Tuning a minibinder against GMP synthase

The target was the ATP-PPase domain of the glutamine-hydrolyzing GMP synthase from Petrotoga mobilis.

Target sequence: WTLMDFVENKIKEIKDTIGDKKAIIALSGGVDSSVAAVLTHRAIGNNLKAIFVNHGFLRMNEVEEVESTFRDYMGLNLTTVDAQERFLSKLKGVTDPEQKRKIIGEEFIRVFEQEAKKEEGCEYLIQGTIYSDVIESAKSGKKTFKIKSHHNVGGLPEDIDLKIVEPLKELFKDEVRSVGEILGLPREILYR

Starting binder sequence: DEEEEERRLRILAIRFAVFRNLMPSDDPAFGQMSPEEQAREFLSFFGLDPDDEDLVDALLSFR

Predicted starting complex, target first:
């Protein structure tokens, strides 16, 4: 098999799995999420919604770079969420670095869930899982288990019930980059 | 009842996936962690037991 064959087969597999339904991805601008997003876009077009969050702590011009690359050049259905005031207000007066990270992480999840609920008929979450992630997970040694009723599975408030699709789970990192080149992603994204 | 527990796990797994994708944009050190380290960090920050090995395994293996 070749990576070109992989790309063609995976596009068909994604289309067969998702059909006419909608999917969503949290786009970080990292290699894995970027390649997963573009690959899925080739399969289902605008039925993929990509969400990029501007929390206010990005590099200079990073929003413009993401939008020009993924929306303008690659044609993704991209929403950039301007969340700068949300994050700033929640972090005001907070000096503890661990507390800052907690607030930022919680707010990321809230923003993403709010955007996901706007996508009527969205049933799938695209995840940029790669093969090294799969190997690390398998080392736990537990294949099938269920959360026990006494586990507190976290707070609240918005319930998003999505099926996870992992188009890159057979690929090592160098293969992910090669697939990105096949898909036409800029080298600045692939080798960042 | 088992369906509700699986739904709760799926919601938690989705939140973990989002956390993993977005957190590195603010904290590059998080992006360098192994998936297991990331799962424990996630659990700690959301008020769950980061040493609950069944829960860590659930996050790493849920598909």
């Amino acid at each position: 098999w070749t990576l070109m064959d992989f790309v063609e087969n995976k596009i068909k597999e994604i289309k067969d799995t998702i059909g006419d339904k909608k999917a969503i991805i949290a786009l970080s601008g990292g290699v894995d999420s970027s390649v997963a997003a573009v690959l899925t876009h080739r399969a289902i077009g605008n039925n993929l919604k990509a969400i990029f969050v501007n929390h206010g702590f990005l590099r200079m011009n990073e929003v413009e770079e993401v939008e020009s690359t993924f929306r303008d050049y690659m044609g993704l259905n991209l929403t950039t969420v301007d969340a700068q005031e949300r994050f700033l207000s929640k972090l005001k007066g907070v000096t503890d670095p661990e507390q800052k990270r907690k607030i930022i992480g919680e707010e990321f999840i809230r923003v993403f869930e709010q955007e996901a609920k706007k996508e009527e008929g969205c049933e799938y979450l695209i995840q940029g899982t790669i093969y090294s992630d799969v190997i690390e997970s398998a080392k736990s040694g537990k294949k099938t288990f269920k959360i026990k009723s006494h586990h507190n599975v976290g707070g609240l408030p918005e319930d998003i019930d999505l099926k996870i699709v992992e188009p890159l789970k057979e690929l090592f990192k160098d293969e992910v980059r090669s697939v990105g080149e096949i898909l036409g992603l800029p080298r600045e994204i692939l080798y960042r | 009842d088992e369906e509700e527990e699986e739904r709760r796990l799926r919601i938690l797994a989705i939140r973990f996936a989002v956390f993993r994708n977005l957190m590195p944009s603010d904290d590059p050190a998080f992006g360098q962690m192994s998936p297991e380290e990331q799962a424990r960090e996630f659990l700690s920050f959301f008020g769950l037991d980061p040493d609950d090995e069944d829960l860590v395994d659930a996050l790493l293996s849920f598909r």

All structures and effects on binding described here were computed, not measured.

The first variant changed Arg8 to Ile in the binder's first helix. The starting design could not be placed reliably on the target, so the arginine's contacts were unknown. The variant was predicted to bind slightly better and became the best design so far. Ile8 rested against target Ile147, a hydrophobic neighbour that probably suited it better than it would a charged side chain.

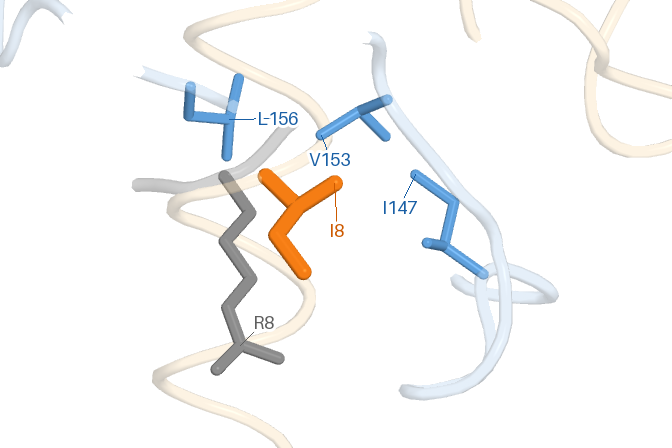
Arg8 to Ile, with the old side chain in gray, the new one in orange, and target Ile147, Val153 and Leu156 in blue. In every panel, a dashed line is a polar contact in that particular model; the text counts only contacts that most of the models share.

Next came Glu6 to Asn and Ser25 to Trp, both in helix 1. Glu6 had grazed target Phe145, and Ser25 had hydrogen-bonded to target His55. Predicted binding was about the same, and neither change was kept. Neither new residue found a lasting partner, a reminder that even a large side chain adds no packing unless it reaches the target.

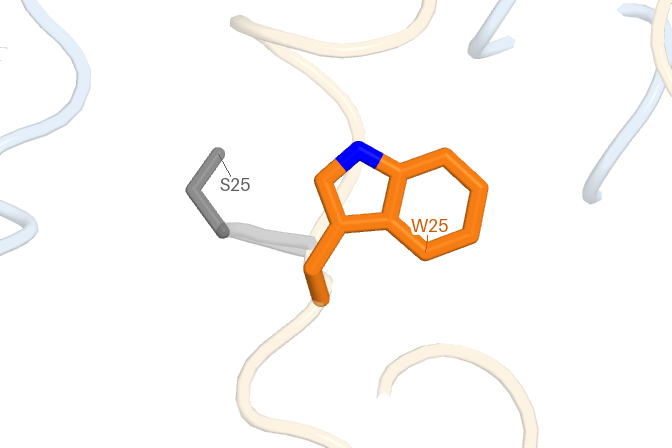
Ser25 to Trp, with the old binder overlaid on the new pose and no target residue near enough to draw.

Leu48 to Gln altered a binder loop residue that lay against target His151. This change was expected to enhance affinity and was carried forward. Gln48 contacted target Lys148 and hydrogen-bonded to its backbone, which a leucine side chain cannot do. That bond may have anchored the loop, where binder Asp52 also gained contact with target Phe145.

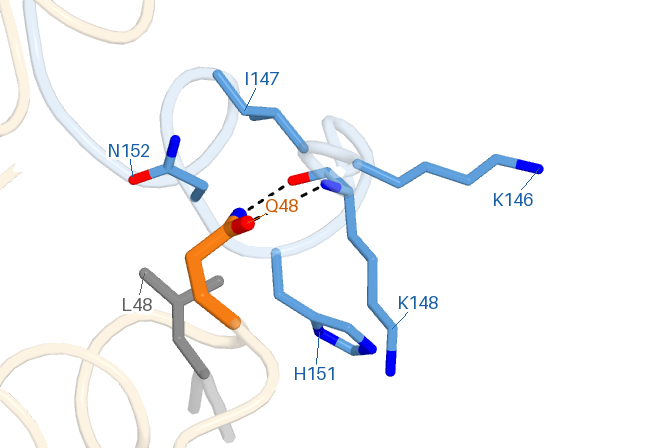
Leu48 to Gln, beside target Lys146, Ile147, Lys148, His151 and Asn152.

Back in helix 1, Leu22 to Phe replaced a side chain nestled among target Ala26, Ser28 and Phe108. The variant was predicted to bind better and became the best design so far. The ring kept contact with target Ala26 and Phe108 while reaching Val53 and Phe112, suggesting that leucine had left part of this hydrophobic pocket unfilled.

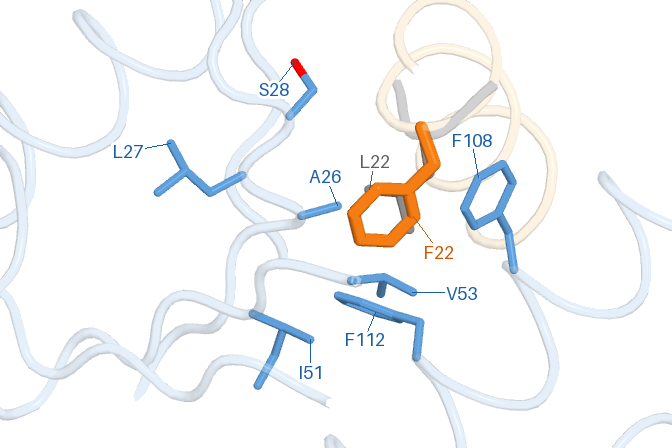
Leu22 to Phe, among target residues including Ala26, Val53, Phe108 and Phe112.

Glu5 to Asp shortened a helix 1 residue that touched target Phe145 and Ile147. The change was expected to reduce affinity, though with some doubt, and was dropped. Asp5 retained only the contact with target Ile147. Since the charge was unchanged, lost reach was a possible cause, although contacts also shifted elsewhere.

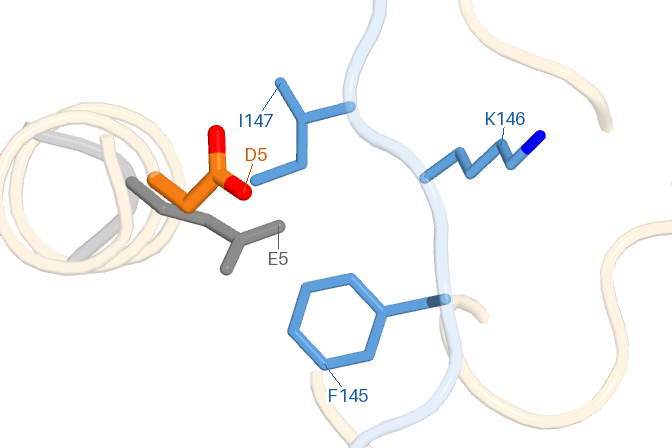
Glu5 to Asp, near target Phe145, Lys146 and Ile147.

Phe22 to Met exchanged the binder ring that sat against target Ala26, Val53, Phe108 and Phe112 for a flexible chain. This variant was predicted to bind about as well as the best design so far, so phenylalanine stayed. Methionine missed target Phe112 but held the other partners, including Val53, which leucine had not reached. Depth in the pocket therefore seemed to matter more than aromaticity.

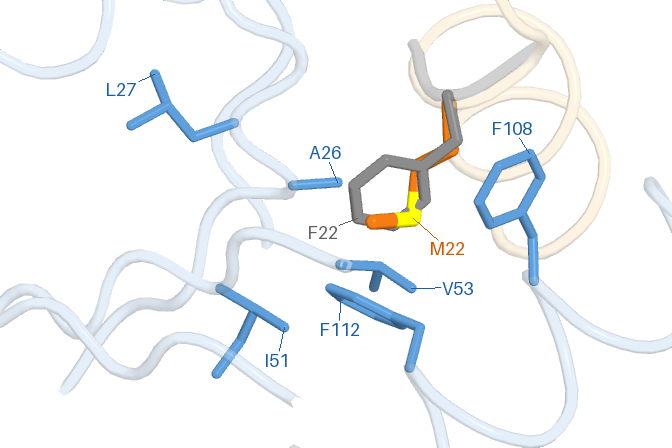
Phe22 to Met, surrounded by target residues including Ala26, Val53, Phe108 and Phe112.

Another variant paired Asp26 to Val, at the end of helix 1, with Gln48 to Phe in the loop. Binder Asp26 had leaned on target Ile104, and Gln48 had bonded to the backbone of target Lys148. Expected affinity hardly moved, and both changes were set aside. Val26 only brushed target His55 and Ile104, while Phe48 met target Val153. New hydrophobic packing may have offset the lost hydrogen bond, but the effects of the two changes could not be separated.

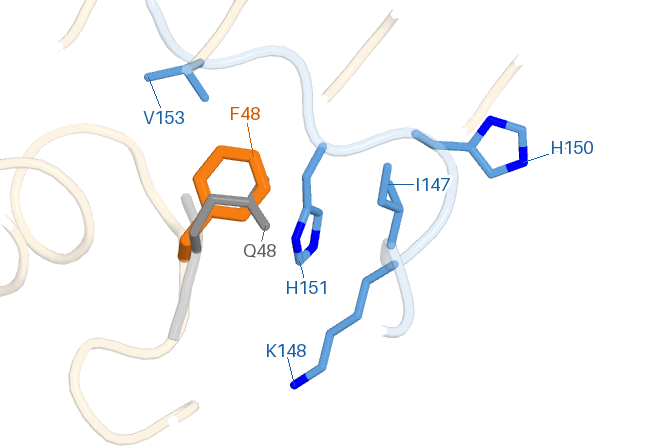
Gln48 to Phe, with target Ile147, Lys148, His150, His151 and Val153.

Asn21 to Thr in helix 1 was tried together with Ser61 to Arg in helix 4. Asn21 had touched target Ala26 and hydrogen-bonded to its backbone, while its own backbone bonded to target Ser28. Ser61 had rested on target Lys139. The pair was expected to enhance affinity, and both were kept. Thr21 stayed against target Ala26 without those hydrogen bonds, and Arg61 merely skimmed target Ile135, Glu136, Ser137 and Ser140. Binder Phe46 gained contact with target Val153, but the local contacts did not explain the improvement, and neither change could be credited alone.

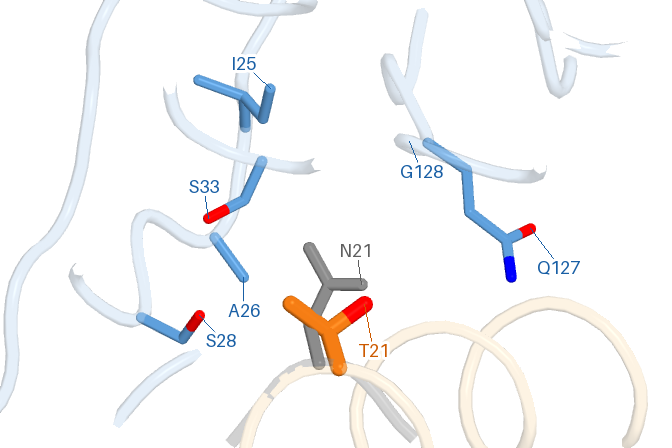
Asn21 to Thr, near target residues including Ala26, Ser28 and Gln127.

Ala17 to His enlarged a helix 1 residue lying against target Gln127. Predicted binding was essentially unchanged, and alanine remained. Histidine touched the same glutamine and found no further partner, so its extra bulk apparently offered little.

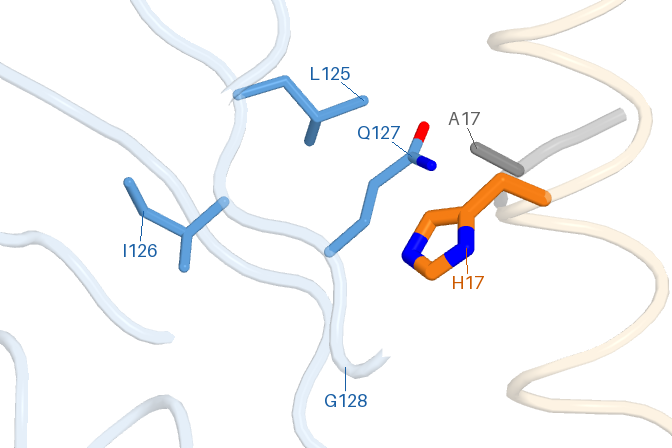
Ala17 to His, alongside target Leu125, Ile126, Gln127 and Gly128.

Asp52 to Asn removed the charge from a binder loop residue that contacted target Phe145 and hydrogen-bonded to the backbone of target Lys146. The prediction was that it would probably bind worse, so aspartate was retained. Asn52 bonded to the backbone of target Phe145 instead, giving up both earlier interactions. A carboxylate is a strong acceptor for backbone NH groups and may have held the loop in a more favorable position.

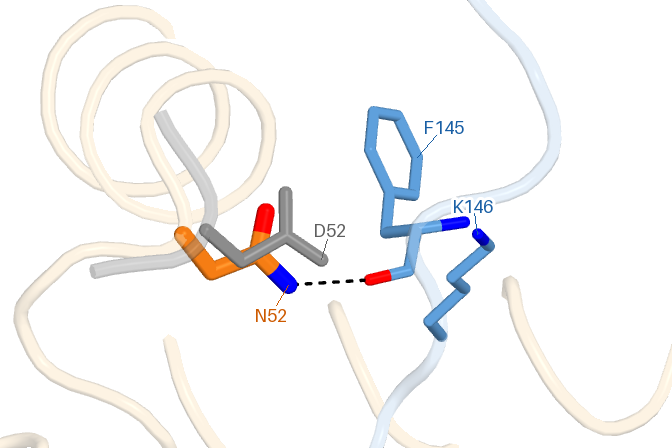
Asp52 to Asn, next to target Phe145 and Lys146.

Near the start of helix 4, Asp54 to Gly removed a side chain that hydrogen-bonded to target Thr144 and touched both it and Phe145. The variant was predicted to bind slightly better and became the best design so far. Glycine made only faint contact, but binder Pro35, Asp57 and Leu60 now met target Glu136, Ser140 and Ser137, respectively. Losing the side chain perhaps let the helix settle differently against the target.

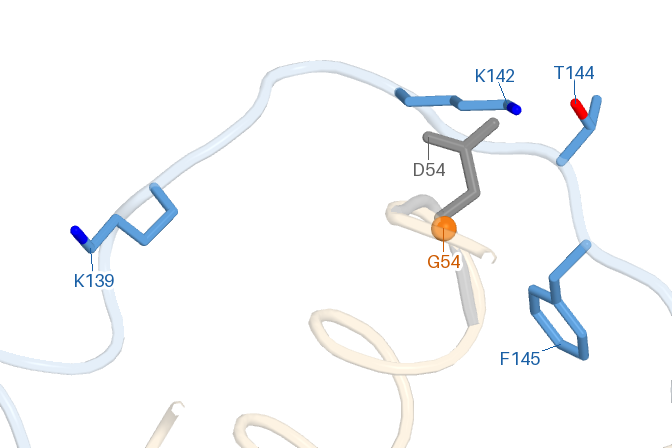
Asp54 to Gly, with target Lys139, Lys142, Thr144 and Phe145.

In helix 3, Glu41 to Phe replaced a residue that formed a salt bridge with target Arg101. This change was expected to reduce affinity and was discarded. The ring lay against target Arg101 and Lys102, while binder Phe45 lost contact with target Glu98 and Arg101. Packing on these basic side chains was probably a poor substitute for pairing with a positive charge.

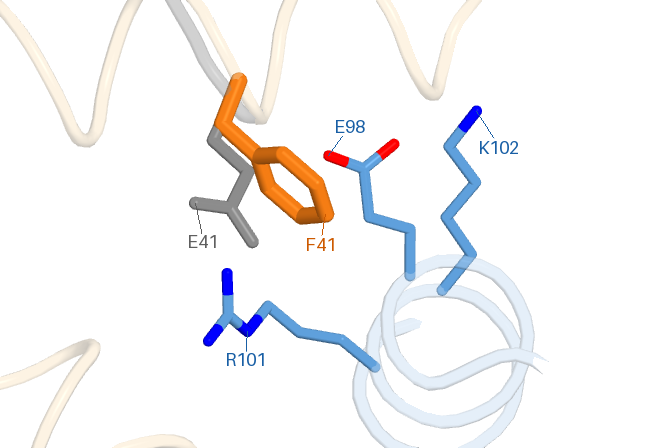
Glu41 to Phe, beside target Glu98, Arg101 and Lys102.

Glu53 to Asp trimmed a helix 4 residue that only grazed target Ser140 and Lys142. Affinity was expected to stay about level, and the change was not adopted. Aspartate made the same glancing contacts, consistent with a position that contributed little.

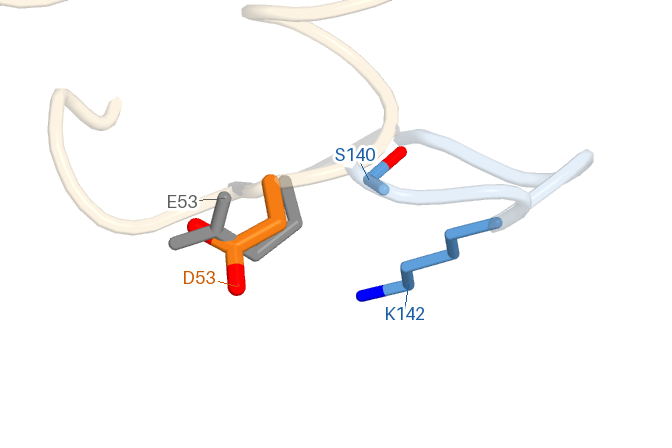
Glu53 to Asp, near target Ser140 and Lys142.

Phe19 to Met in helix 1 was then combined with Glu53 to Asp. Phe19 had covered target Gly105 and Ile109, and Glu53 had lightly touched target Ser140 and Lys142. The variant was predicted to bind slightly better, and both changes were kept. Met19 had the same partners as the ring, Asp53 had no persistent ones, and binder Asp26 gained contact with target His55 and Phe57. Because Glu53 to Asp alone had made little difference, methionine was the likelier contributor, perhaps by fitting the target helix more flexibly.

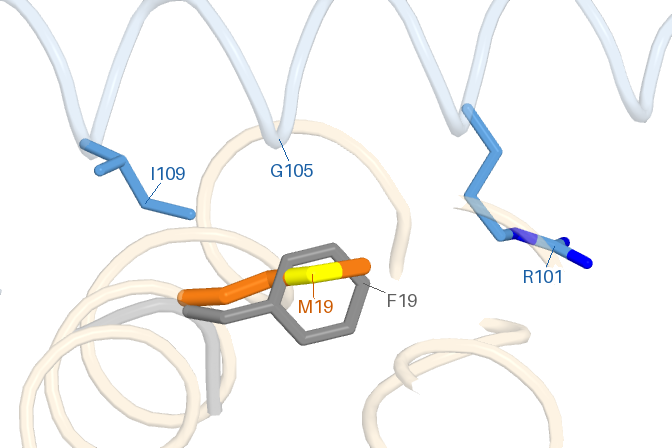
Phe19 to Met, with target Arg101, Gly105 and Ile109.

That variant was the best overall, with a confidently modelled interface, and was predicted to bind far better than the start. It carried Arg8 to Ile, Phe19 to Met, Asn21 to Thr, Leu22 to Phe, Leu48 to Gln, Glu53 to Asp, Asp54 to Gly and Ser61 to Arg.

Final binder sequence: DEEEEERILRILAIRFAVMRTFMPSDDPAFGQMSPEEQAREFLSFFGQDPDDDGLVDALLRFR

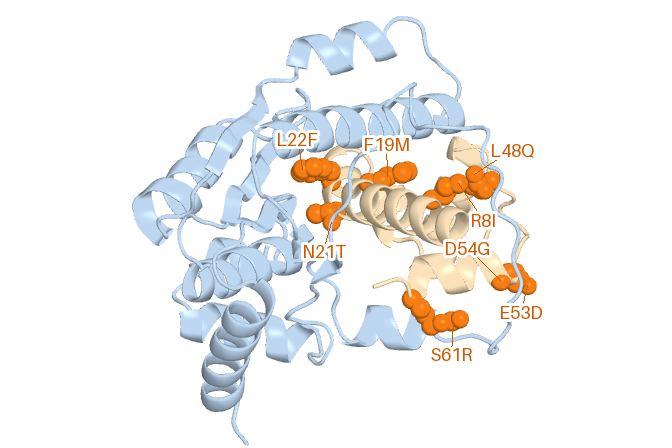
The final complex, with the target in pale blue, the binder in pale orange and the side chains that differ from the start as orange spheres.

The predictions favored a binder whose first helix presented a hydrophobic face to this target. Binder position 22 did best with Phe or Met, long enough to reach target Val53 in the pocket beside Phe108. Binder Ile8 suited target Ile147, and Met19 suited target Gly105 and Ile109. Binder Ile14 and Val18 extended that face in the model, though neither was varied.

Around this core, the predictions favored well-placed polar groups: binder Glu41 paired with target Arg101, Gln48 bonded to the backbone of target Lys148 and, less certainly, Asp52 bonded to the backbone of target Lys146. Binder Arg7, Arg10, Arg15, Arg20 and Arg63 formed salt bridges with acidic target residues, but their importance went untested. Glycine was slightly preferred at binder position 54, and Thr21 and Arg61 were supported only as a pair. The binder changes to avoid, by these predictions, were trading the acid at 41 for an aromatic ring and, probably, shortening Glu5 or neutralizing Asp52. Added bulk that found no new partner, as at binder positions 17 and 25, brought no predicted benefit.